# Shaping an antibody around a tryptophan-bearing loop

A tryptophan sits in a surface loop of the target, offering a broad aromatic face to whatever settles against it. The target is an SSI family serine proteinase inhibitor from Streptosporangium, possibly just one domain of the protein, and the binder is an antibody Fv. Every structure and binding outcome here is computed by a prediction model, and none is measured.

Target sequence: MIPPWGPTVGGPYIKRLTLTVSRPGGVRTVWLGCGPTSGTHPRGEEACALLIRAQGDPARVGPLSWAACPQRYDPVAASATGTWNGRPIRYQRTFSNQCELRAETGVIFSF

Starting binder: VH: QVQLQESGPGLVAPSQSLSITCTVSGFSLTDNIVNWVRQPPGKGLEWLGMIAYNGAAFYNSALKSRLSISKDNSKSQVFLKMNSLHTDDTARYYCARRQLHALDYWGQGTTLTVSS VL: DIVLTQSPASLSASVGETVTITCRASGNIGYRLAWYQQKQGKSPQLLVYYSWKLADGVPSRFSGSGSGTQYSLKINSLQPDDFGSYYCQHHENPVWTFGGGTKLEIK

Computed backbone of the complex, before any changes:
């Protein structure tokens, strides 16, 4: 019930995010702790590896492969909120489809 | 091996219509999106529109009333039509393939001159 | 709607110099920025995508950087083949936006 994402919440070594994906079928939410990996993400180790390299910002992952995505408009909204080494994280982006979400963020939002 | 090639009429009178064909090879239009971009002489690039693999087309809002983009997947061709031409439509017209949020392959372009 | 403002509009430099071209977006574009090179009389060619990733075959003396609303293309050790025009570009489905261009001329 607590909004944990104030300007500087959490300790200087804490890496914890709440991840949300919104599709036409509904909203899915997981939490993910990294270093060590914890939480409800089904591929937490892989997601943490990407986030550690991206310094907690899913936008810094960037395209993992240069692959064509079929351009269906089937929108997916993704968000990440939390703290990463004392720094607040706020990420929100709508993608045209699941392929583009996967191409730009890897498995971070694969739940 | 990916190629795009534009072909068009070269010279057209004002108030007439333009039809340009982009022929592609090395990739399928059922899995890829093609964009149209033009460049007036000595000026910058202007996005005109795109066609999605399902045939839905999207246009530059300033030109939307005059543009139509369609394709024939089996012929590997994308078509640009523009009505009510003015001399300001004089430009080199390109088709280009989308990859994610960039255009990775461009055709050589075809020049359209709108002149009496 | 996102507007991209490139600067400078033109630039003269000598072979061997390092130059930086900038692109400012009217709002946060989240690294969705590409850079193109266009040599005189030729089609544009993709140099950089996603702000910092080099396209295949692009020499490592090109680099892109930036975040949020401020992006840059840096060219180290200019070669004679590098002069021409440079464009930044943003895409947010379905809209594609180009910057106004930067003309790079050899001194």
């Amino acid at each position: 019930m607590i909004p944990p994402w104030g300007p500087t919440v959490g300790g200087p070594y804490i890496k914890r995010l709440t991840l949300t994906v919104s599709r036409p079928g509904g909203v899915r939410t997981v939490w993910l702790g990294c270093g060590p990996t914890s939480g409800t993400h089904p591929r937490g180790e892989e997601a943490c590896a990407l986030l550690i390299r991206a310094q907690g910002d899913p936008a810094r992952v960037g395209p993992l492969s240069w692959a064509a995505c079929p351009q269906r408009y089937d929108p997916v909204a993704a968000s990440a909120t939390g703290t990463w080494n004392g720094r607040p994280i706020r990420y929100q982006r709508t993608f045209s489809n699941q392929c583009e979400l996967r191409a730009e963020t890897g498995v971070i939002f694969s739940f | 091996q990916v190629q795009l090639q534009e072909s068009g009429p070269g010279l057209v009178a004002p108030s007439q219509s333009l039809s340009i064909t982009c022929t592609v090879s090395g990739f399928s239009l059922t899995d890829n999106i093609v964009n149209w971009v033009r460049q007036p002489p000595g000026k910058g690039l202007e996005w005109l529109g795109m066609i999605a693999y399902n045939g839905a087309a999207f246009y530059n809002s300033a030109l939307k009333s005059r543009l139509s983009i369609s394709k024939d997947n089996s012929k590997s061709q994308v078509f640009l039509k523009m009505n009510s031409l003015h001399t300001d439509d004089t430009a080199r017209y390109y088709c280009a393939r989308r990859q994610l949020h960039a255009l990775d392959y461009w055709g050589q372009g075809t020049t359209l001159t709108v002149s009496s | 709607d996102i507007v991209l403002t490139q600067s400078p509009a033109s630039l003269s430099a000598s072979v061997g110099e390092t130059v930086t071209i900038t692109c400012r977006a009217s709002g946060n574009i989240g690294y969705r920025l590409a850079w193109y090179q266009q040599k005189q009389g030729k089609s544009p060619q993709l140099l950089v995508y996603y702000s910092w990733k080099l396209a295949d075959g692009v020499p490592s003396r090109f680099s892109g950087s930036g975040s949020g609303t401020q992006y840059s293309l840096k060219i180290n050790s200019l070669q004679p083949d590098d002069f021409g025009s440079y464009y930044c570009q943003h895409h947010e489905n379905p809209v594609w936006t180009f910057g106004g261009g930067t003309k790079l001329e050899i001194k």

HC and LC mark the binder's heavy and light chains, each numbered sequentially. Every step is compared with the parent sequence, the best design so far.

## Step 1: LC Tyr31→Arg

LC Tyr31, in CDR-L1, rests against target Ala59 and Arg60 and hydrogen-bonds to the latter. Does arginine here damage predicted binding?

Result: It does, severely, and the parent sequence stays. The model finds no reliable docking. Losing the ring and bringing a positive charge toward target Arg60 may both hurt.

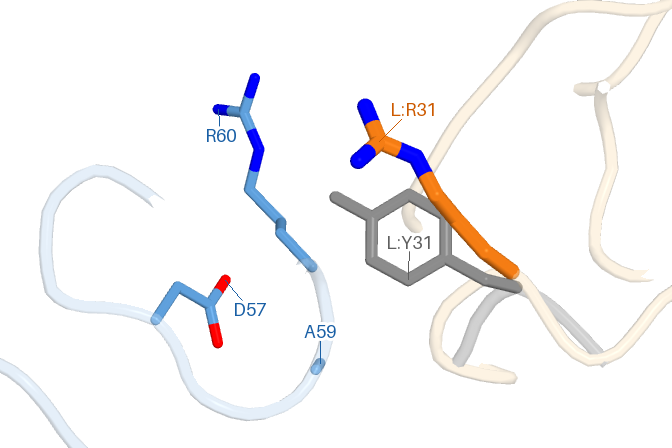
LC Tyr31→Arg near target Asp57, Ala59 and Arg60, with the old side chain gray, the new one orange and target residues blue. Dashes in these pictures mark polar contacts in a single prediction; the text counts only contacts that most of the models share.

## Step 2: LC Pro94→Glu

LC Pro94, in CDR-L3, has no consistent contact with the target. Is glutamate a neutral change for predicted binding?

Result: No, it is strongly detrimental and is set aside. The complex becomes uncertain, which the contacts do not explain. Proline restricts the backbone and may steady the loop in this parent sequence.

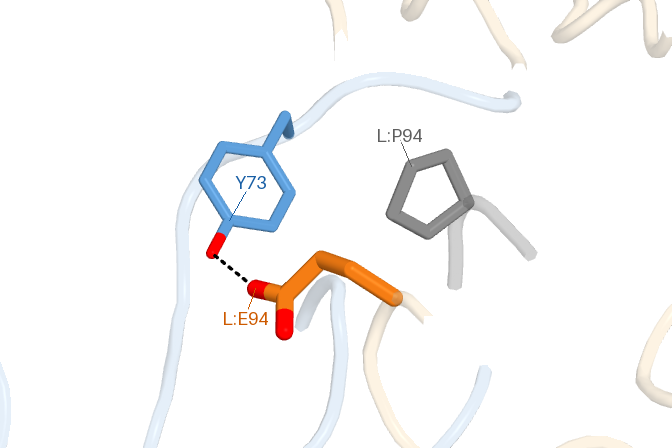
LC Pro94→Glu with target Tyr73.

## Step 3: LC Arg32→Glu

LC Arg32, in CDR-L1, forms a salt bridge with target Glu104 and lies against target Arg93 despite their like charges. Does reversing its charge make a better or a worse predicted binder?

Result: A far worse one, so arginine stays. No trustworthy pose emerges. Glutamate might complement target Arg93, but it gives up the salt bridge and probably repels Glu104.

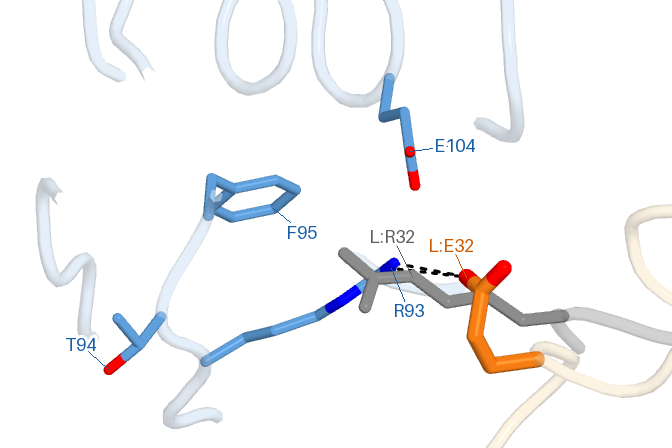
LC Arg32→Glu with target Arg93, Thr94, Phe95 and Glu104.

## Step 4: HC Ile33→Leu + LC Tyr31→Phe + LC Tyr49→Phe

HC Ile33 touches target Gln71, LC Tyr31 meets target Ala59 and Arg60, and the framework residue LC Tyr49 covers target Pro63 and Trp66. Can these conservative mutations be regarded as beneficial in the model?

Result: No, predicted binding falls sharply and none is kept. The binder cannot be placed with confidence. Losing the LC Tyr31 hydroxyl may cost the bond to target Arg60, but blame cannot be pinned on one mutation.

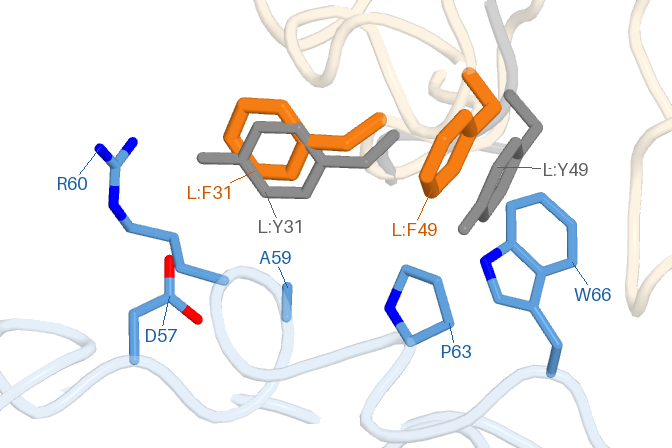
LC Tyr31→Phe + LC Tyr49→Phe with target Asp57, Ala59, Arg60, Pro63 and Trp66.

## Step 5: HC Tyr53→Asp + HC Gln99→Arg + LC Trp52→Tyr

HC Tyr53 leans on target Gln71 and Arg72, bonding to the Arg72 backbone. HC Gln99 touches target Trp66 and Ala68, and LC Trp52 covers target Gly62. How does the variant's predicted binding compare with the parent's?

Result: It is weaker, and the parent sequence stands. HC Asp53 touches target Arg72 and bonds to the Tyr73 backbone, HC Arg99 retains only Trp66, and LC Tyr52 just grazes Pro63. Elsewhere, HC Asp104 leaves target Trp66, and hydrogen bonds to target Arg93 and Pro63 disappear. These scattered losses may outweigh the gains.

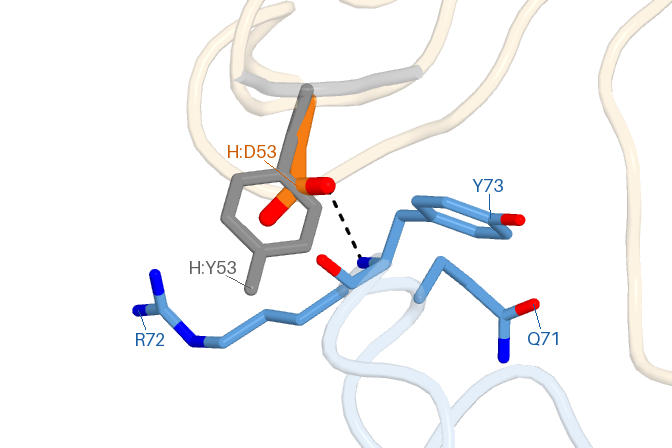
HC Tyr53→Asp with target Gln71, Arg72 and Tyr73, the old binder laid onto the new pose.

## Step 6: LC Arg32→Tyr

LC Arg32 lies along target Arg93 and pairs with Glu104. Can we order the tyrosine variant without expecting to lose binding?

Result: No, predicted binding drops steeply, and the mutation is discarded. The docking is unresolved. Tyrosine removes the like-charge pairing but cannot form a salt bridge, suggesting that attraction to target Glu104 matters more.

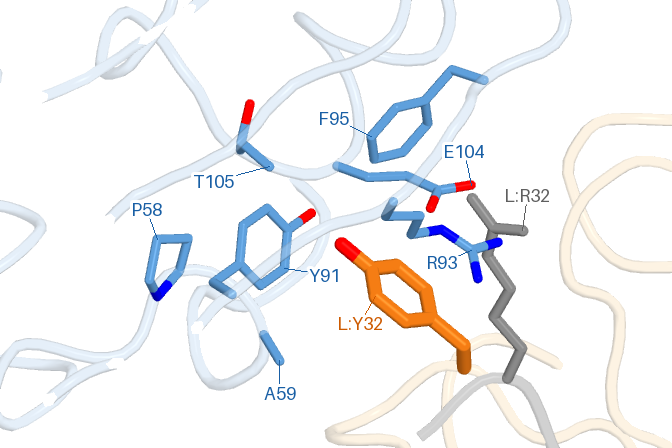
LC Arg32→Tyr with target Pro58, Ala59, Tyr91, Arg93, Phe95, Glu104 and Thr105.

## Step 7: LC Tyr31→Lys + LC Arg32→Leu + LC Tyr50→Met

LC Tyr31 and Arg32 engage target Arg60 and Glu104, respectively. LC Tyr50, in CDR-L2, bonds to the target Ala59 backbone and covers Gly62 and Pro63. Does replacing them together damage predicted binding?

Result: It does, badly, and nothing carries forward. No dependable complex appears. The new side chains cannot readily reproduce the aromatic packing or the salt bridge, though their separate costs are unknown.

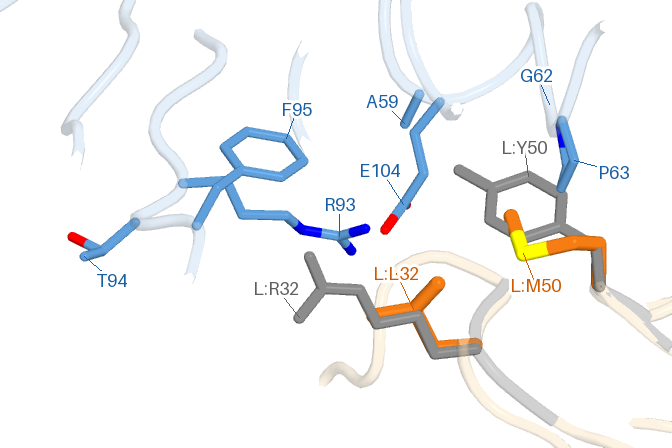
LC Arg32→Leu + LC Tyr50→Met, laid onto the earlier design's pose, with target Ala59, Gly62, Pro63, Arg93, Thr94, Phe95 and Glu104.

## Step 8: HC Tyr53→Asp + LC Ala55→Leu + LC Pro94→Glu

HC Tyr53, in CDR-H2, contacts target Gln71 and Arg72, while LC Ala55 and Pro94 have no regular target partner. Is this combination neutral for predicted binding?

Result: No, it is beneficial and becomes the parent sequence. HC Asp53 forms a salt bridge with target Arg72 and bonds to the Tyr73 backbone. LC Leu55 reaches target Trp66, a natural partner for a nonpolar side chain. LC Glu94 hydrogen-bonds to target Tyr73, against which HC Ala52 and Phe58 now settle, and HC Arg98 gains a bond to target Ser96.

LC Glu94 fares badly alone, and HC Asp53 appears in an earlier losing combination. They may cooperate around target Tyr73, or depend on LC Leu55, so the credit belongs to the set.

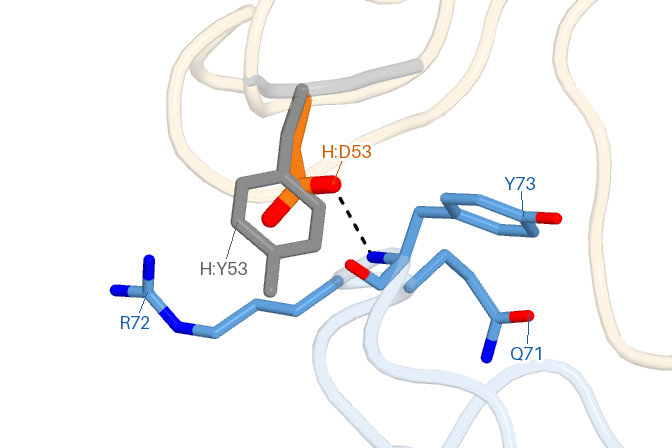
HC Tyr53→Asp with target Gln71, Arg72 and Tyr73, the old binder superimposed on the new pose.

## Step 9: LC Ser51→Ala

LC Ser51, in CDR-L2, makes no lasting target contact. Does alanine give a better or a worse predicted binder?

Result: Neither; it stays comparable and is not adopted. Alanine also stays clear of the target, which probably explains the tolerance, although HC Leu100 loses a backbone hydrogen bond to target Gln71.

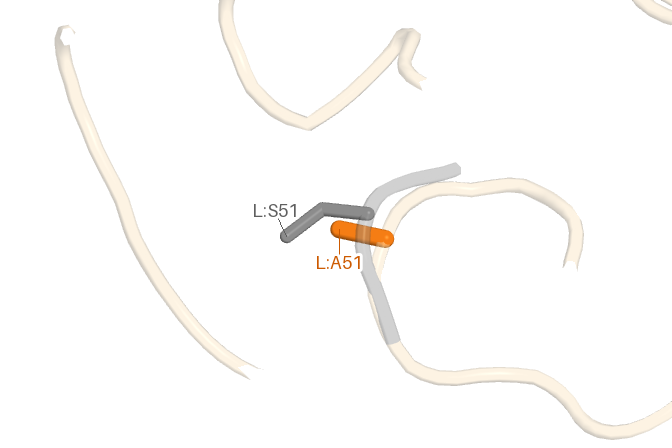
LC Ser51→Ala, with no target residue close enough to draw.

## Step 10: HC Ile33→Ser

HC Ile33, in CDR-H1, presses against target Gln71. Can a small, polar serine be regarded as beneficial in the model?

Result: Yes, predicted binding improves, and serine joins the parent sequence. It only brushes target Gln71, while LC Glu94 gains a hydrogen bond to target Ser96. Less bulk may let this polar region fit more closely.

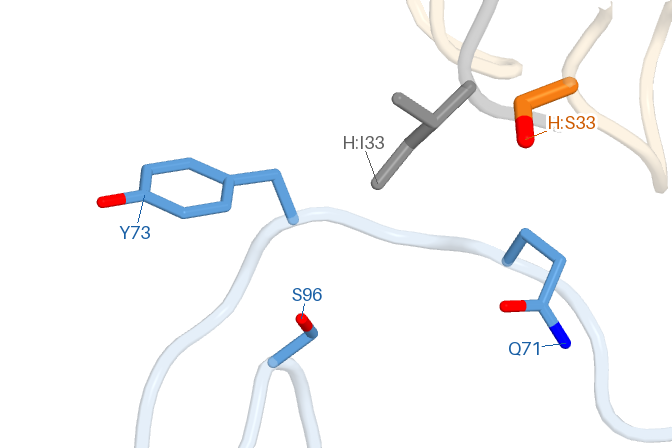
HC Ile33→Ser with target Gln71, Tyr73 and Ser96.

## Step 11: HC Ser33→Leu + HC Ala102→Gly + LC Glu94→Pro

HC Ser33 and Ala102 lightly touch target Gln71 and Trp66, respectively. LC Glu94 rests on target Tyr73 and bonds to Ser96. How does this variant's predicted binding compare?

Result: It is much weaker, and the parent sequence remains. HC Leu33 meets target Gln71, HC Gly102 loses contact, and LC Pro94 merely skims target Tyr73. The binder shifts, making new light-chain contacts but surrendering several heavy-chain ones. Restored bulk and the lost bond to target Ser96 are plausible causes, but neither is isolated.

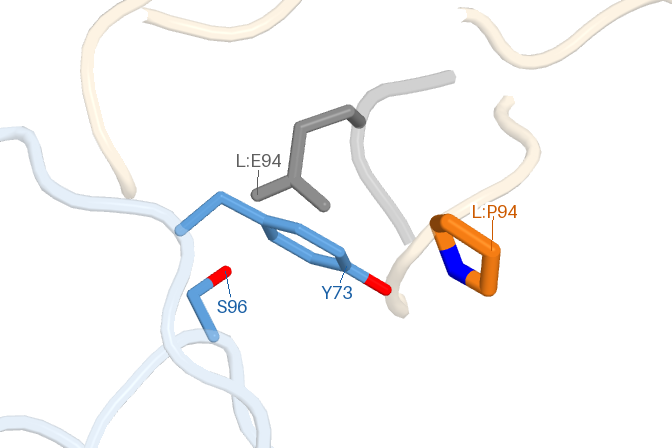
LC Glu94→Pro with target Tyr73 and Ser96.

## Step 12: HC Ala102→Val

HC Ala102, in CDR-H3, sits at the fringe of target Trp66. Can we order valine without expecting to lose binding?

Result: Yes, predicted binding holds steady, though without a gain the parent keeps alanine. Valine makes fuller contact with target Trp66, but that ring is already well covered and may have little more to offer.

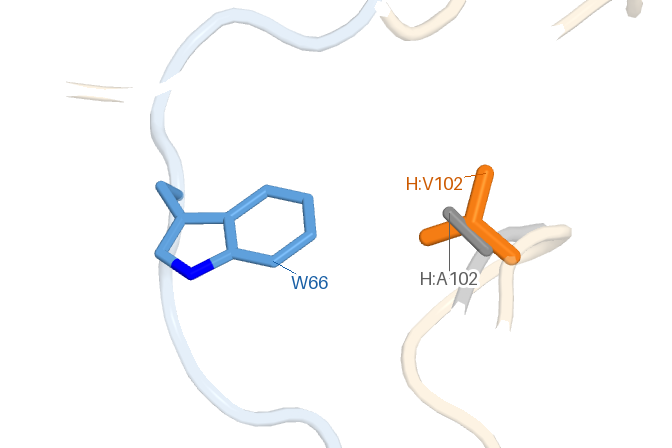
HC Ala102→Val with target Trp66.

## Step 13: HC Arg98→Lys

HC Arg98, in CDR-H3, forms a salt bridge with target Glu100 and a hydrogen bond to Ser96. Does lysine damage predicted binding?

Result: It doesn't; predicted binding improves, and lysine enters the parent sequence. The salt bridge survives while the hydrogen bond moves to target Gln71. Lysine's compact charged tip may fit better between these partners.

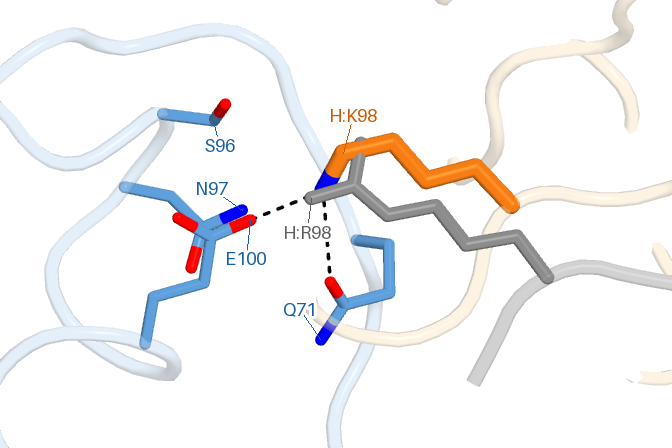
HC Arg98→Lys with target Gln71, Ser96, Asn97 and Glu100.

## Step 14: HC Leu100→His + HC Ala102→Met + LC Arg32→Tyr

HC Leu100 nestles among target Trp66, Ala67, Glu100 and Ala103, its backbone bonding to Gln71. HC Ala102 grazes target Trp66. LC Arg32 touches target Arg93, pairs with Glu104 and bonds to the Thr94 backbone. Is the combination neutral for predicted binding?

Result: No, it is very detrimental and is dropped. HC His100 adds hydrogen bonds to target Gln71 and Glu100 but trades its former packing for Cys69. HC Met102 finds no steady partner, and LC Tyr32 touches target Arg93 and Glu104 without a salt bridge. HC Asp31 and Lys98 also lose bonds to target Gln71. The tyrosine is suspect given step 6, although the lost leucine packing may contribute.

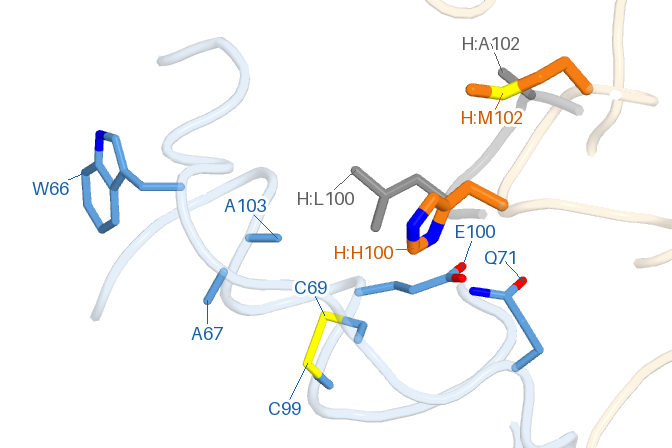
HC Leu100→His + HC Ala102→Met with target Trp66, Ala67, Cys69, Gln71, Cys99, Glu100 and Ala103.

## Step 15: HC Asp31→Ile

HC Asp31, in CDR-H1, touches target Pro70, bonds backbone to backbone with Gln71 and forms a salt bridge with Arg72. Does isoleucine make a better or a worse predicted binder?

Result: A worse one, so aspartate stays. Isoleucine preserves the packing and backbone bond, and HC Gln99 gains a bond to the target Trp66 backbone. The missing salt bridge is the likeliest cost.

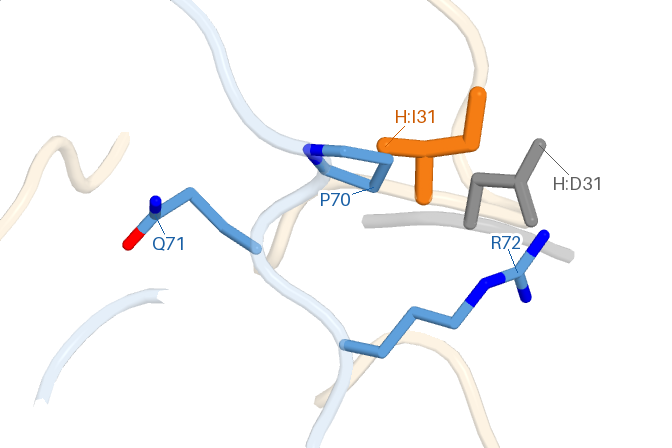
HC Asp31→Ile with target Pro70, Gln71 and Arg72.

## What this target wants

The best design comes from step 13 and carries HC Ile33→Ser + HC Tyr53→Asp + HC Arg98→Lys + LC Ala55→Leu + LC Pro94→Glu. Its interface is modelled with confidence, and its predicted binding is far better than the starting binder's.

Final binder: VH: QVQLQESGPGLVAPSQSLSITCTVSGFSLTDNSVNWVRQPPGKGLEWLGMIADNGAAFYNSALKSRLSISKDNSKSQVFLKMNSLHTDDTARYYCARKQLHALDYWGQGTTLTVSS VL: DIVLTQSPASLSASVGETVTITCRASGNIGYRLAWYQQKQGKSPQLLVYYSWKLLDGVPSRFSGSGSGTQYSLKINSLQPDDFGSYYCQHHENEVWTFGGGTKLEIK

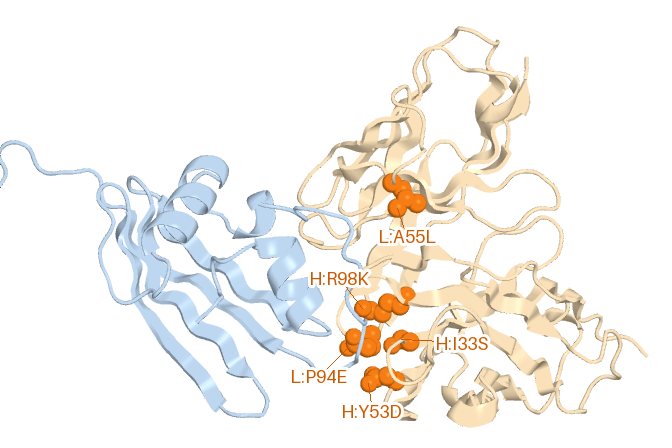
The whole final complex, with the target pale blue, the binder pale orange and side chains that differ from the start as orange spheres.

The predictions favor nonpolar cover for target Trp66, supplied chiefly by HC Leu100 and LC Leu46, Tyr49 and Leu55. They also favor keeping LC Tyr31 and Tyr50 against the target stretch from Ala59 to Pro63, though only Tyr31 is tested alone.

Around this core, the preferred charges are complementary: LC Arg32 for target Glu104, HC Lys98 for target Glu100, and HC Asp31 for target Arg72. Near target Gln71, Tyr73 and Ser96, the model prefers a small serine at HC 33, with HC Asp53 and LC Glu94 introduced alongside LC Leu55.

The changes to avoid, on these predictions, are replacing LC Tyr31 or Arg32, removing the acid at HC 31, and restoring bulk at HC 33. Extra packing at HC 102 brings no predicted gain, and LC Glu94 shows that a mutation which loses alone can still belong to a winning combination.